# Shaping a minibinder against Parkin coregulated

One phenylalanine stands out on the target, the protein Parkin coregulated: it sits on a helix, where both helices of a 63-residue minibinder close around it.

Target sequence: MDFQVEIEKLDYHHYLPLFFDGLCEMQFPYEFFARQGIHDMLEHGGNKILPVIPQLIIPIKNALNLRNRQVICITLKVLQHLVVSADMVGEALVPYYRQILPILNIFKNKNGE

Starting binder: MSVAEKLVIAMDRYVGALERMYARLRAGEPPAAEDIRLGEIYQSDVRRYFEEAAELRERRRRQ

Predicted starting complex, target first:
């Protein structure tokens, strides 16, 4: 049995955006489990992640638009993980970074904070 | 049976528990304790099966 082929059966186009929708939720336990699902899928998704990026943009923007400090912090950590999870993800996000940079706390990295 | 089949089943059950919890929250009710418990179990299963699949993939790649 080829485990690579069987892992590809997991529908990242269905599940990953569903978990990202959970970034907008602030109520335990849905918020907690959605974050856990994102973590696990990003850790193991490999090349399945890049094609899904367009479907993640709206959930990310919705989460940042809540203007809730804790949600923004969580979303920033998720974005950092997303960028390193697979090749070319950072480039796929570039058109969207310009739209969300004023909200993101990534400029603190320039001050070492 | 297989690791991939177990992963797909566990993921479907995990999402099912989440959706039931979410449905109750949208109705103004707290999530059911059983769904919280199942969510924890299924999330742990998903993580374990991802790790098992990754280990098998790594073993085959080195061979």
């Amino acid at each position: 049995m080829d485990f690579q082929v069987e892992i590809e059966k997991l529908d990242y186009h269905h599940y990953l955006p569903l978990f990202f929708d959970g970034l907008c939720e602030m109520q335990f336990p849905y918020e907690f489990f959605a974050r856990q699902g994102i973590h696990d899928m990003l850790e193991h998704g490999g090349n399945k992640i890049l094609p899904v990026i367009p479907q993640l943009i709206i959930p990310i923007k919705n989460a940042l638009n809540l203007r809730n400090r804790q949600v923004i912090c969580i979303t920033l950590k998720v974005l950092q993980h997303l960028v390193v999870s697979a090749d070319m993800v950072g480039e796929a996000l570039v058109p969207y970074y310009r739209q969300i940079l004023p909200i993101l706390n990534i400029f603190k990295n320039k001050n070492g904070e | 049976m297989s690791v991939a089949e177990k992963l797909v089943i566990a993921m479907d059950r995990y999402v099912g528990a989440l959706e039931r919890m979410y449905a109750r929250l949208r109705a103004g009710e707290p999530p059911a304790a059983e769904d919280i418990r199942l969510g924890e179990i299924y999330q742990s299963d998903v993580r374990r099966y991802f790790e098992e699949a990754a280990e098998l993939r790594e073993r085959r790649r080195r061979q």

All structures and outcomes here are a model's predictions, plausible but unverified by experiment. Each mutant is made from, and compared with, the best design so far, called the template.

## The rim of the interface

Q: What do G39F and E51A do to binding?

A: They greatly weaken predicted binding. On binder helix 2, Gly39 and Glu51 only graze target Phe33 and His44, respectively. The mutant cannot be placed reliably, so its contacts are unknown; a bulky ring may not fit where glycine sits.

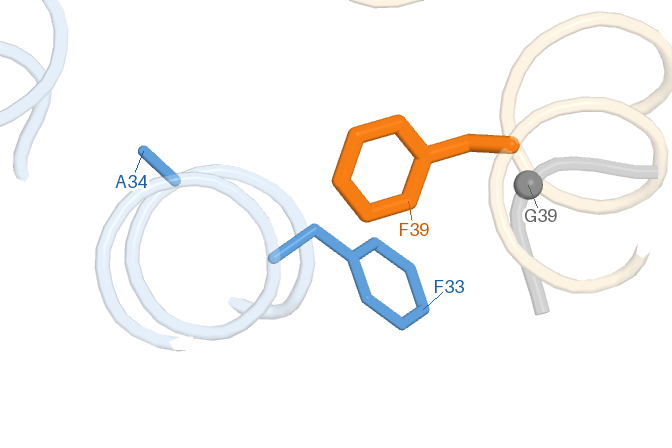
G39F near target Phe33 and Ala34, with the old side chain gray, the new one orange and target residues blue. Each close-up shows one of several predicted models, with close polar atoms joined by dashes; only those that persist from model to model count as bonds in the text.

Q: Is the A4V, D12R mutant a tighter or a looser binder than the template?

A: Much looser, by prediction. On binder helix 1, Ala4 rests against target Glu6 and Asp12 brushes target Tyr15. The mutant's position is uncertain, and neither the added bulk nor the reversed charge can be singled out.

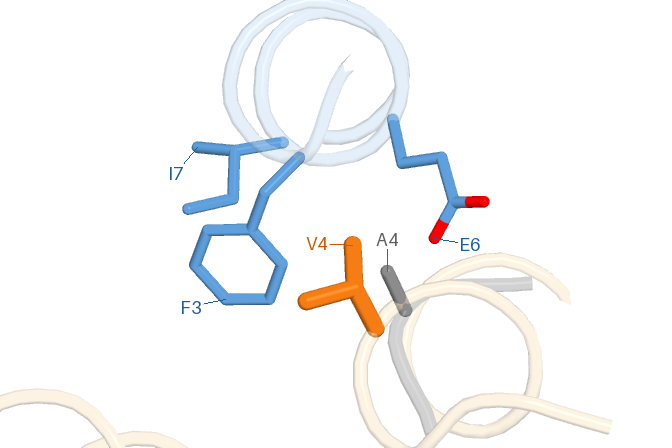
A4V beside target Phe3, Glu6 and Ile7.

Q: Would Y22F and L25I hurt how the binder sticks?

A: Yes, they are predicted to hurt. Binder Tyr22 touches target Tyr30 and hydrogen-bonds to target Glu25, while binder Leu25 skims the same region. Phenylalanine lacks the hydroxyl for that bond, which may contribute, but no dependable structure confirms it.

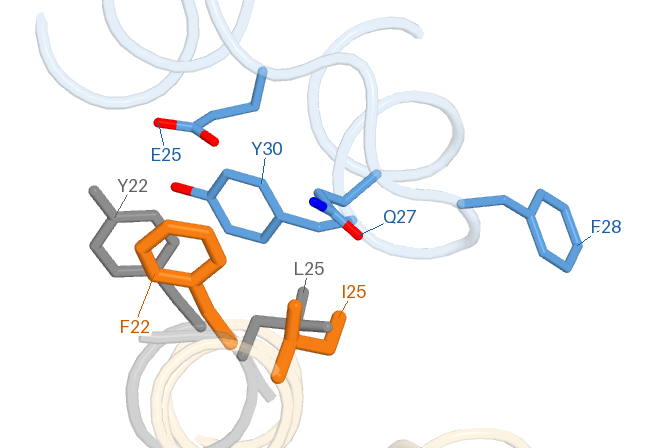
Y22F and L25I with target Glu25, Gln27, Phe28 and Tyr30.

Q: What does D12M do to binding?

A: It weakens predicted binding. Methionine removes a charge from binder helix 1, at the edge of target Tyr15, and the binding mode becomes unclear. Aspartate's faint contact does not explain the loss.

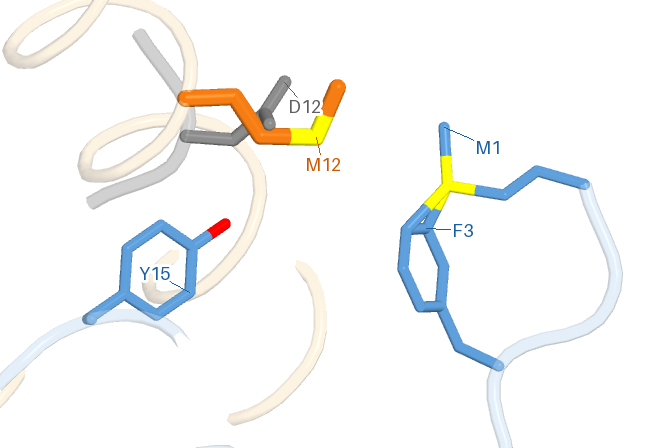
D12M near target Met1, Phe3 and Tyr15.

Q: Does E5L make a tighter or a looser binder?

A: Looser, in the model. Binder Glu5, early in helix 1, has no lasting target contact, and the leucine mutant has no trustworthy placement, so contacts offer no explanation. The starting design remains the template.

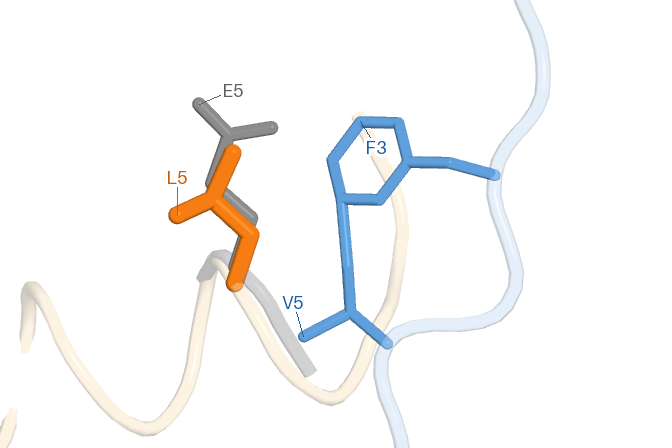
E5L near target Phe3 and Val5.

## Around target Phe33

Q: Would Y14F and E40R hurt binding?

A: No, they should help greatly. On binder helix 1, Phe14 keeps tyrosine's contacts with target Phe19 and Phe33 but gives up its hydrogen bond to the Phe33 backbone. On helix 2, Arg40 retains glutamate's contact with Phe33 and also reaches target Phe28. Elsewhere, binder Met21 gains a backbone hydrogen bond to target Tyr30, and binder Gln43 loses its bond to target Asp40.

A nonpolar ring and an arginine, which can lie flat on aromatic faces, plausibly suit this patch, though their shares cannot be separated. Both enter the template.

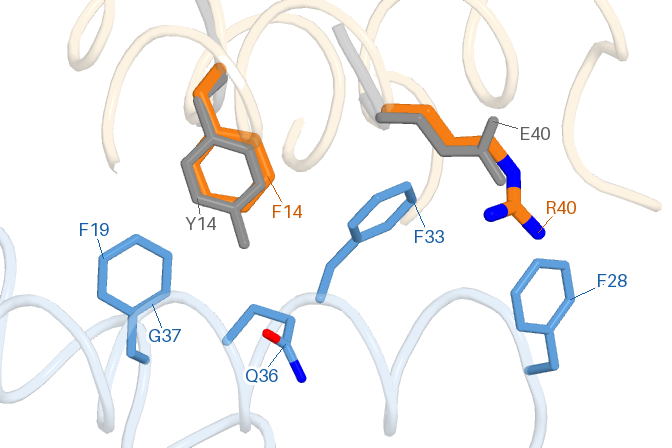
Y14F and E40R among target Phe19, Phe28, Phe33, Gln36 and Gly37.

## Along the two helices

Q: What do V8K and F50L do to binding?

A: They sharply weaken predicted binding. Binder Val8 touches target Leu10, whereas Lys8 finds no steady partner. Binder Phe50, on helix 2, spans target Leu10, Asp40, Met41 and His44; leucine reaches only Asp40 and His44. Hydrogen bonds appear elsewhere, but apparently cannot offset the lost hydrophobic contact.

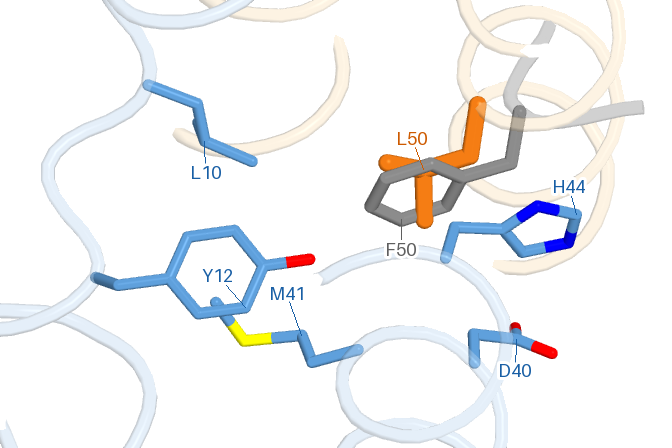
F50L with target Leu10, Tyr12, Asp40, Met41 and His44.

Q: Is the E5K, R47K mutant tighter or looser?

A: Far looser, as computed. Binder Glu5 has no stable partner, but Arg47 forms a salt bridge with target Asp40 and a hydrogen bond with target Gln36. Lysine keeps the charge yet may not bridge both. The complex is too uncertain to tell, and E5K could also be responsible.

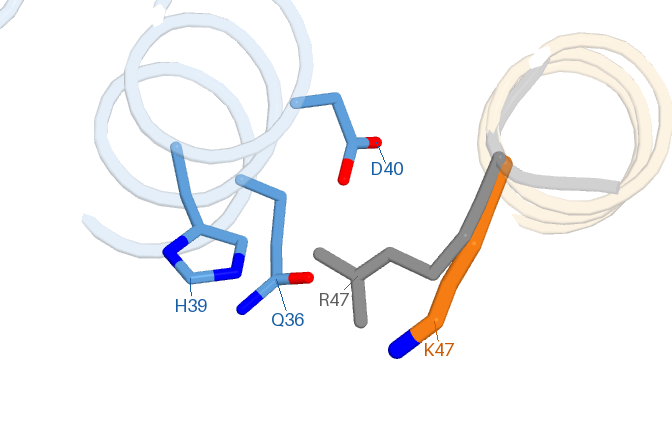
R47K beside target Gln36, His39 and Asp40.

Q: Would Y22F and F50M hurt binding?

A: Yes, they are predicted to hurt badly. Binder Tyr22, now touching only target Tyr30, loses its hydroxyl, while the ring lying against target Leu10 and Met41 becomes a flexible chain. No reliable complex emerges to separate the effects.

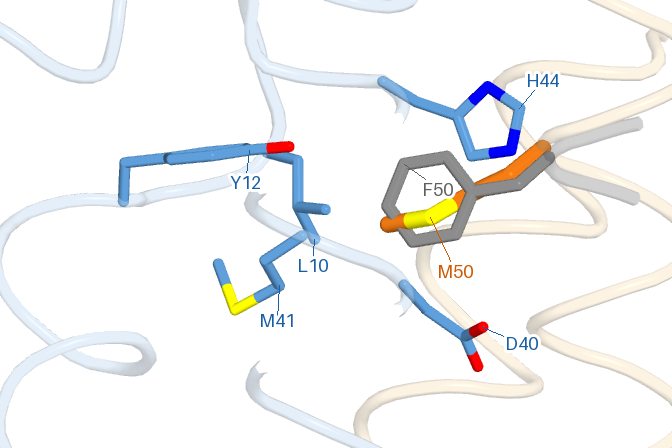
F50M with target Leu10, Tyr12, Asp40, Met41 and His44.

Q: What do Q43W and F50M do to binding?

A: They greatly reduce predicted affinity. Binder Gln43 lies against target Phe33 and Gln36, where tryptophan might be too large. With the Phe50 ring also gone and the binder's placement unresolved, that remains a guess.

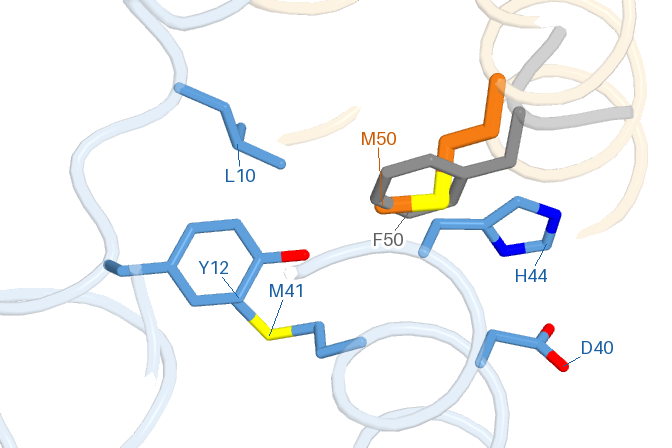
F50M, from the mutant that also carries Q43W, beside target Leu10, Tyr12, Asp40, Met41 and His44.

Q: Is the A54V mutant tighter or looser?

A: Much looser, the model suggests. Binder Ala54 just reaches target His44. Branched valine could crowd it and is less comfortable in a helix, but the mutant's contacts cannot be read with confidence.

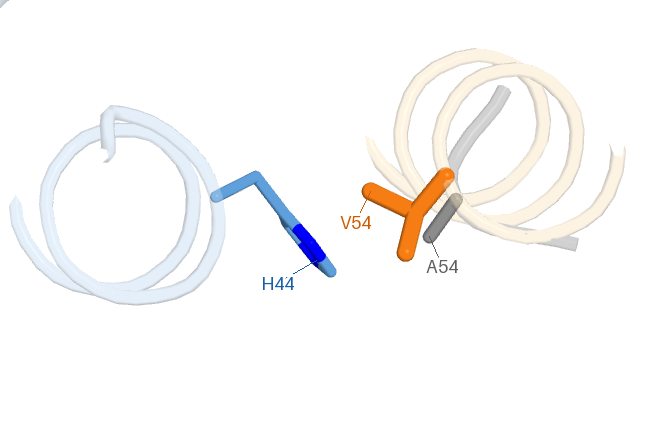
A54V next to target His44.

Q: Would F50N hurt binding?

A: Yes, a large loss is predicted. Small, polar asparagine probably cannot cover target Leu10 and Met41 as binder Phe50 does, and the model finds no convincing way to seat the binder.

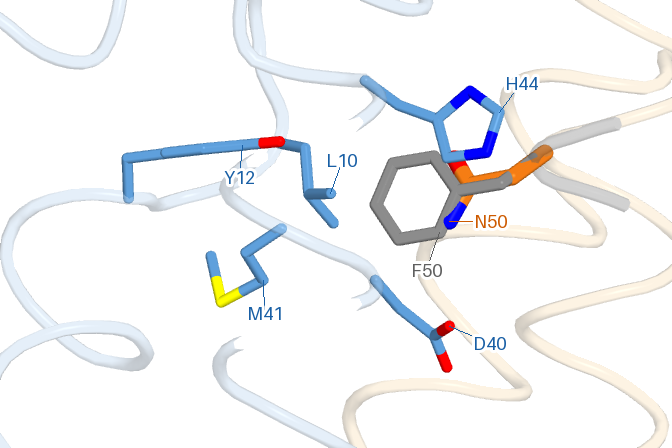
F50N with target Leu10, Tyr12, Asp40, Met41 and His44.

Q: What does F50M do on its own?

A: It greatly weakens predicted binding. Binder Met50 keeps target Asp40, Met41 and His44 but loses Leu10. Binder Tyr22 and Gln43 regain contacts with target Glu25 and Asp40, without rescuing the design. Hydrophobicity alone seems insufficient here, and this replacement could account for both double mutants that contain it.

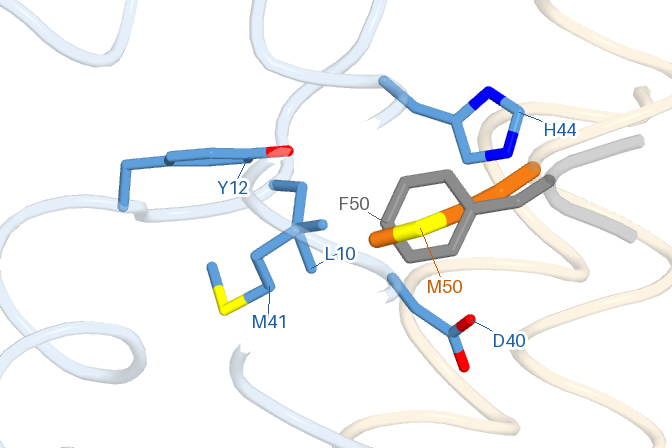
F50M alone, facing target Leu10, Tyr12, Asp40, Met41 and His44.

Q: Is the G39M mutant tighter or looser?

A: Far looser, by prediction. Binder Gly39 sits at the fringe of target Phe33, and methionine leaves the complex poorly defined. Together with the earlier mutant carrying G39F, this suggests little room for a large side chain.

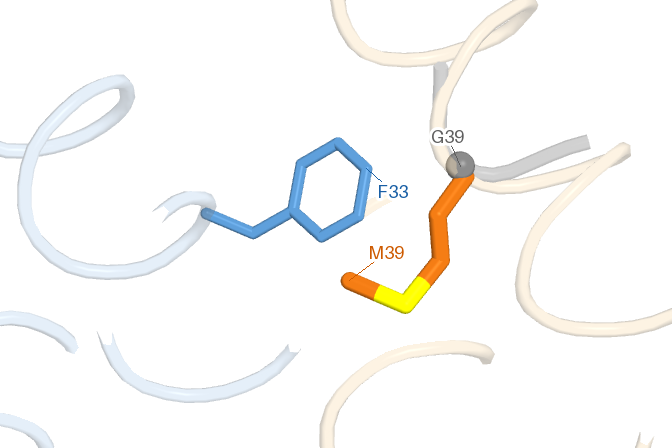
G39M next to target Phe33.

## The ends of the helices and the aromatic contacts

Q: Would Y22R and R60L hurt binding?

A: No, they should help. Binder Arg22 keeps tyrosine's contact with target Tyr30. At the end of helix 2, Leu60 touches target Val5, where arginine had no steady partner.

Elsewhere, binder Arg26 gains a salt bridge to target Glu25, and binder Leu18 and Leu25 gain contacts, while binder Pro31 loses its contacts and Met21 its backbone hydrogen bond. Positive charge near Glu25 or the new hydrophobic contact could explain the gain. Both replacements join the template.

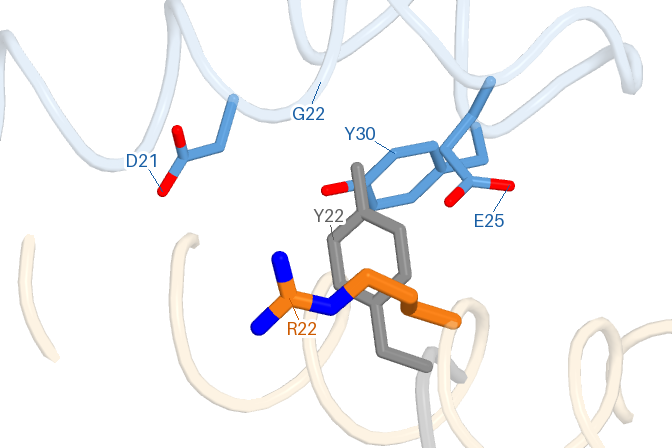
Y22R near target Asp21, Gly22, Glu25 and Tyr30.

Q: What do R40M and F50K do to binding?

A: They severely weaken predicted binding. Methionine replaces the binder arginine lying on target Phe33, and lysine brings charge toward target Leu10 and Met41. The resulting structure is unreliable, but the other results at binder position 50 make F50K a sufficient suspect.

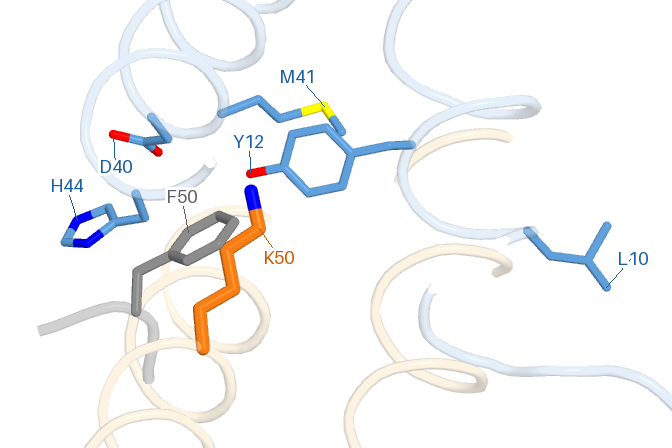
F50K with target Leu10, Tyr12, Asp40, Met41 and His44.

Q: Is the F14H, F50K mutant tighter or looser?

A: Much looser, as modelled. Besides losing Phe50, the binder now offers a more polar ring to target Phe19 and Phe33. Its placement is again doubtful, and histidine's own effect is unknown.

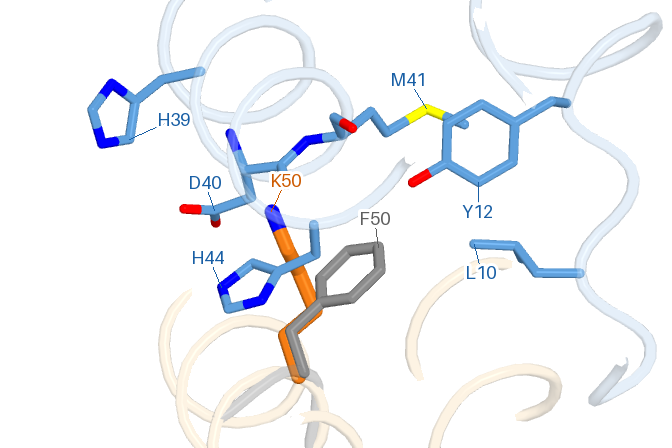
F50K, laid onto the earlier design's pose, with target Leu10, Tyr12, His39, Asp40, Met41 and His44.

Q: Would L25R hurt binding?

A: No, it is expected to help. Binder Leu25, near the end of helix 1, touches target Gln27 and Tyr30. Arginine gives up Gln27, keeps Tyr30 and takes over the salt bridge to target Glu25 from binder Arg26. Binder Leu18 loses Tyr30, but binder Met21 regains its backbone hydrogen bond, and both it and Pro31 pick up target Pro29. Arginine probably suits the spot by serving a ring and an acid at once. L25R is kept.

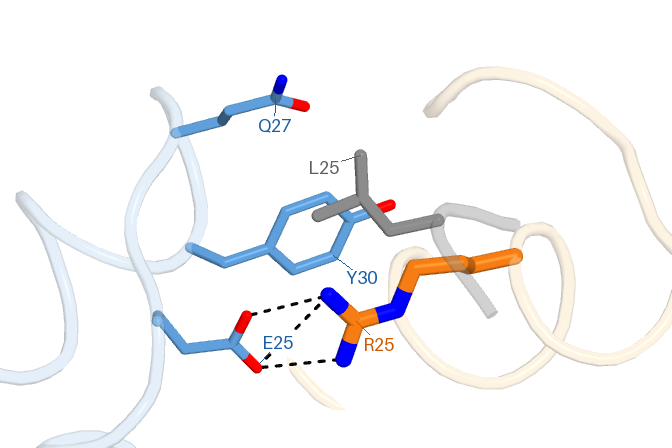
L25R with target Glu25, Gln27 and Tyr30.

## What this target wants

The best design carries Y14F, Y22R, L25R, E40R and R60L. It has a confidently modelled interface and is predicted to bind far better than the start.

Final binder: MSVAEKLVIAMDRFVGALERMRARRRAGEPPAAEDIRLGRIYQSDVRRYFEEAAELRERLRRQ

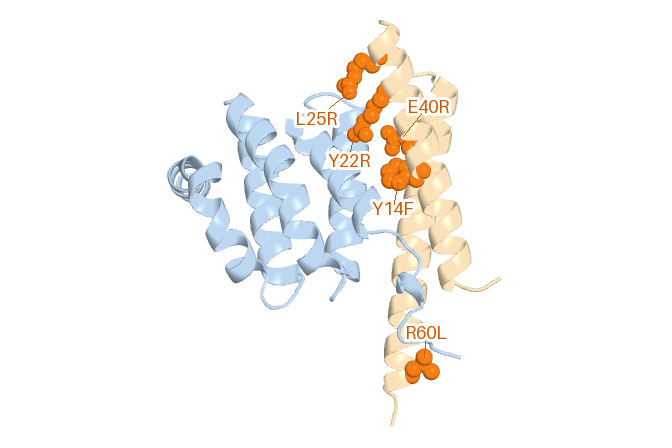
The final complex, with the target pale blue, the binder pale orange and side chains that differ from the start as orange spheres.

The predictions favor a hydrophobic face on binder helix 1: Leu7, Val8, Met11, Phe14, Val15, Leu18 and Met21 cover a target strip running through Leu10, Tyr15, Phe19 and Phe33. On helix 2 they favor phenylalanine at position 50, apparently because it spans target Leu10, Met41 and His44. Binder Leu60 adds a hydrophobic contact, finally with target Phe3.

Around this core they favor binder arginines: Arg25 by target Glu25 and Tyr30, Arg22 on Tyr30, Arg40 on Phe28 and Phe33, and Arg47 by Gln36 and Asp40. Of these, only Arg25 is tested in isolation.

They disfavor smaller, flexible or polar substitutes for binder Phe50, added bulk at binder Gly39 and Ala54, and the hydrophobic replacements tried at binder Glu5 and Asp12.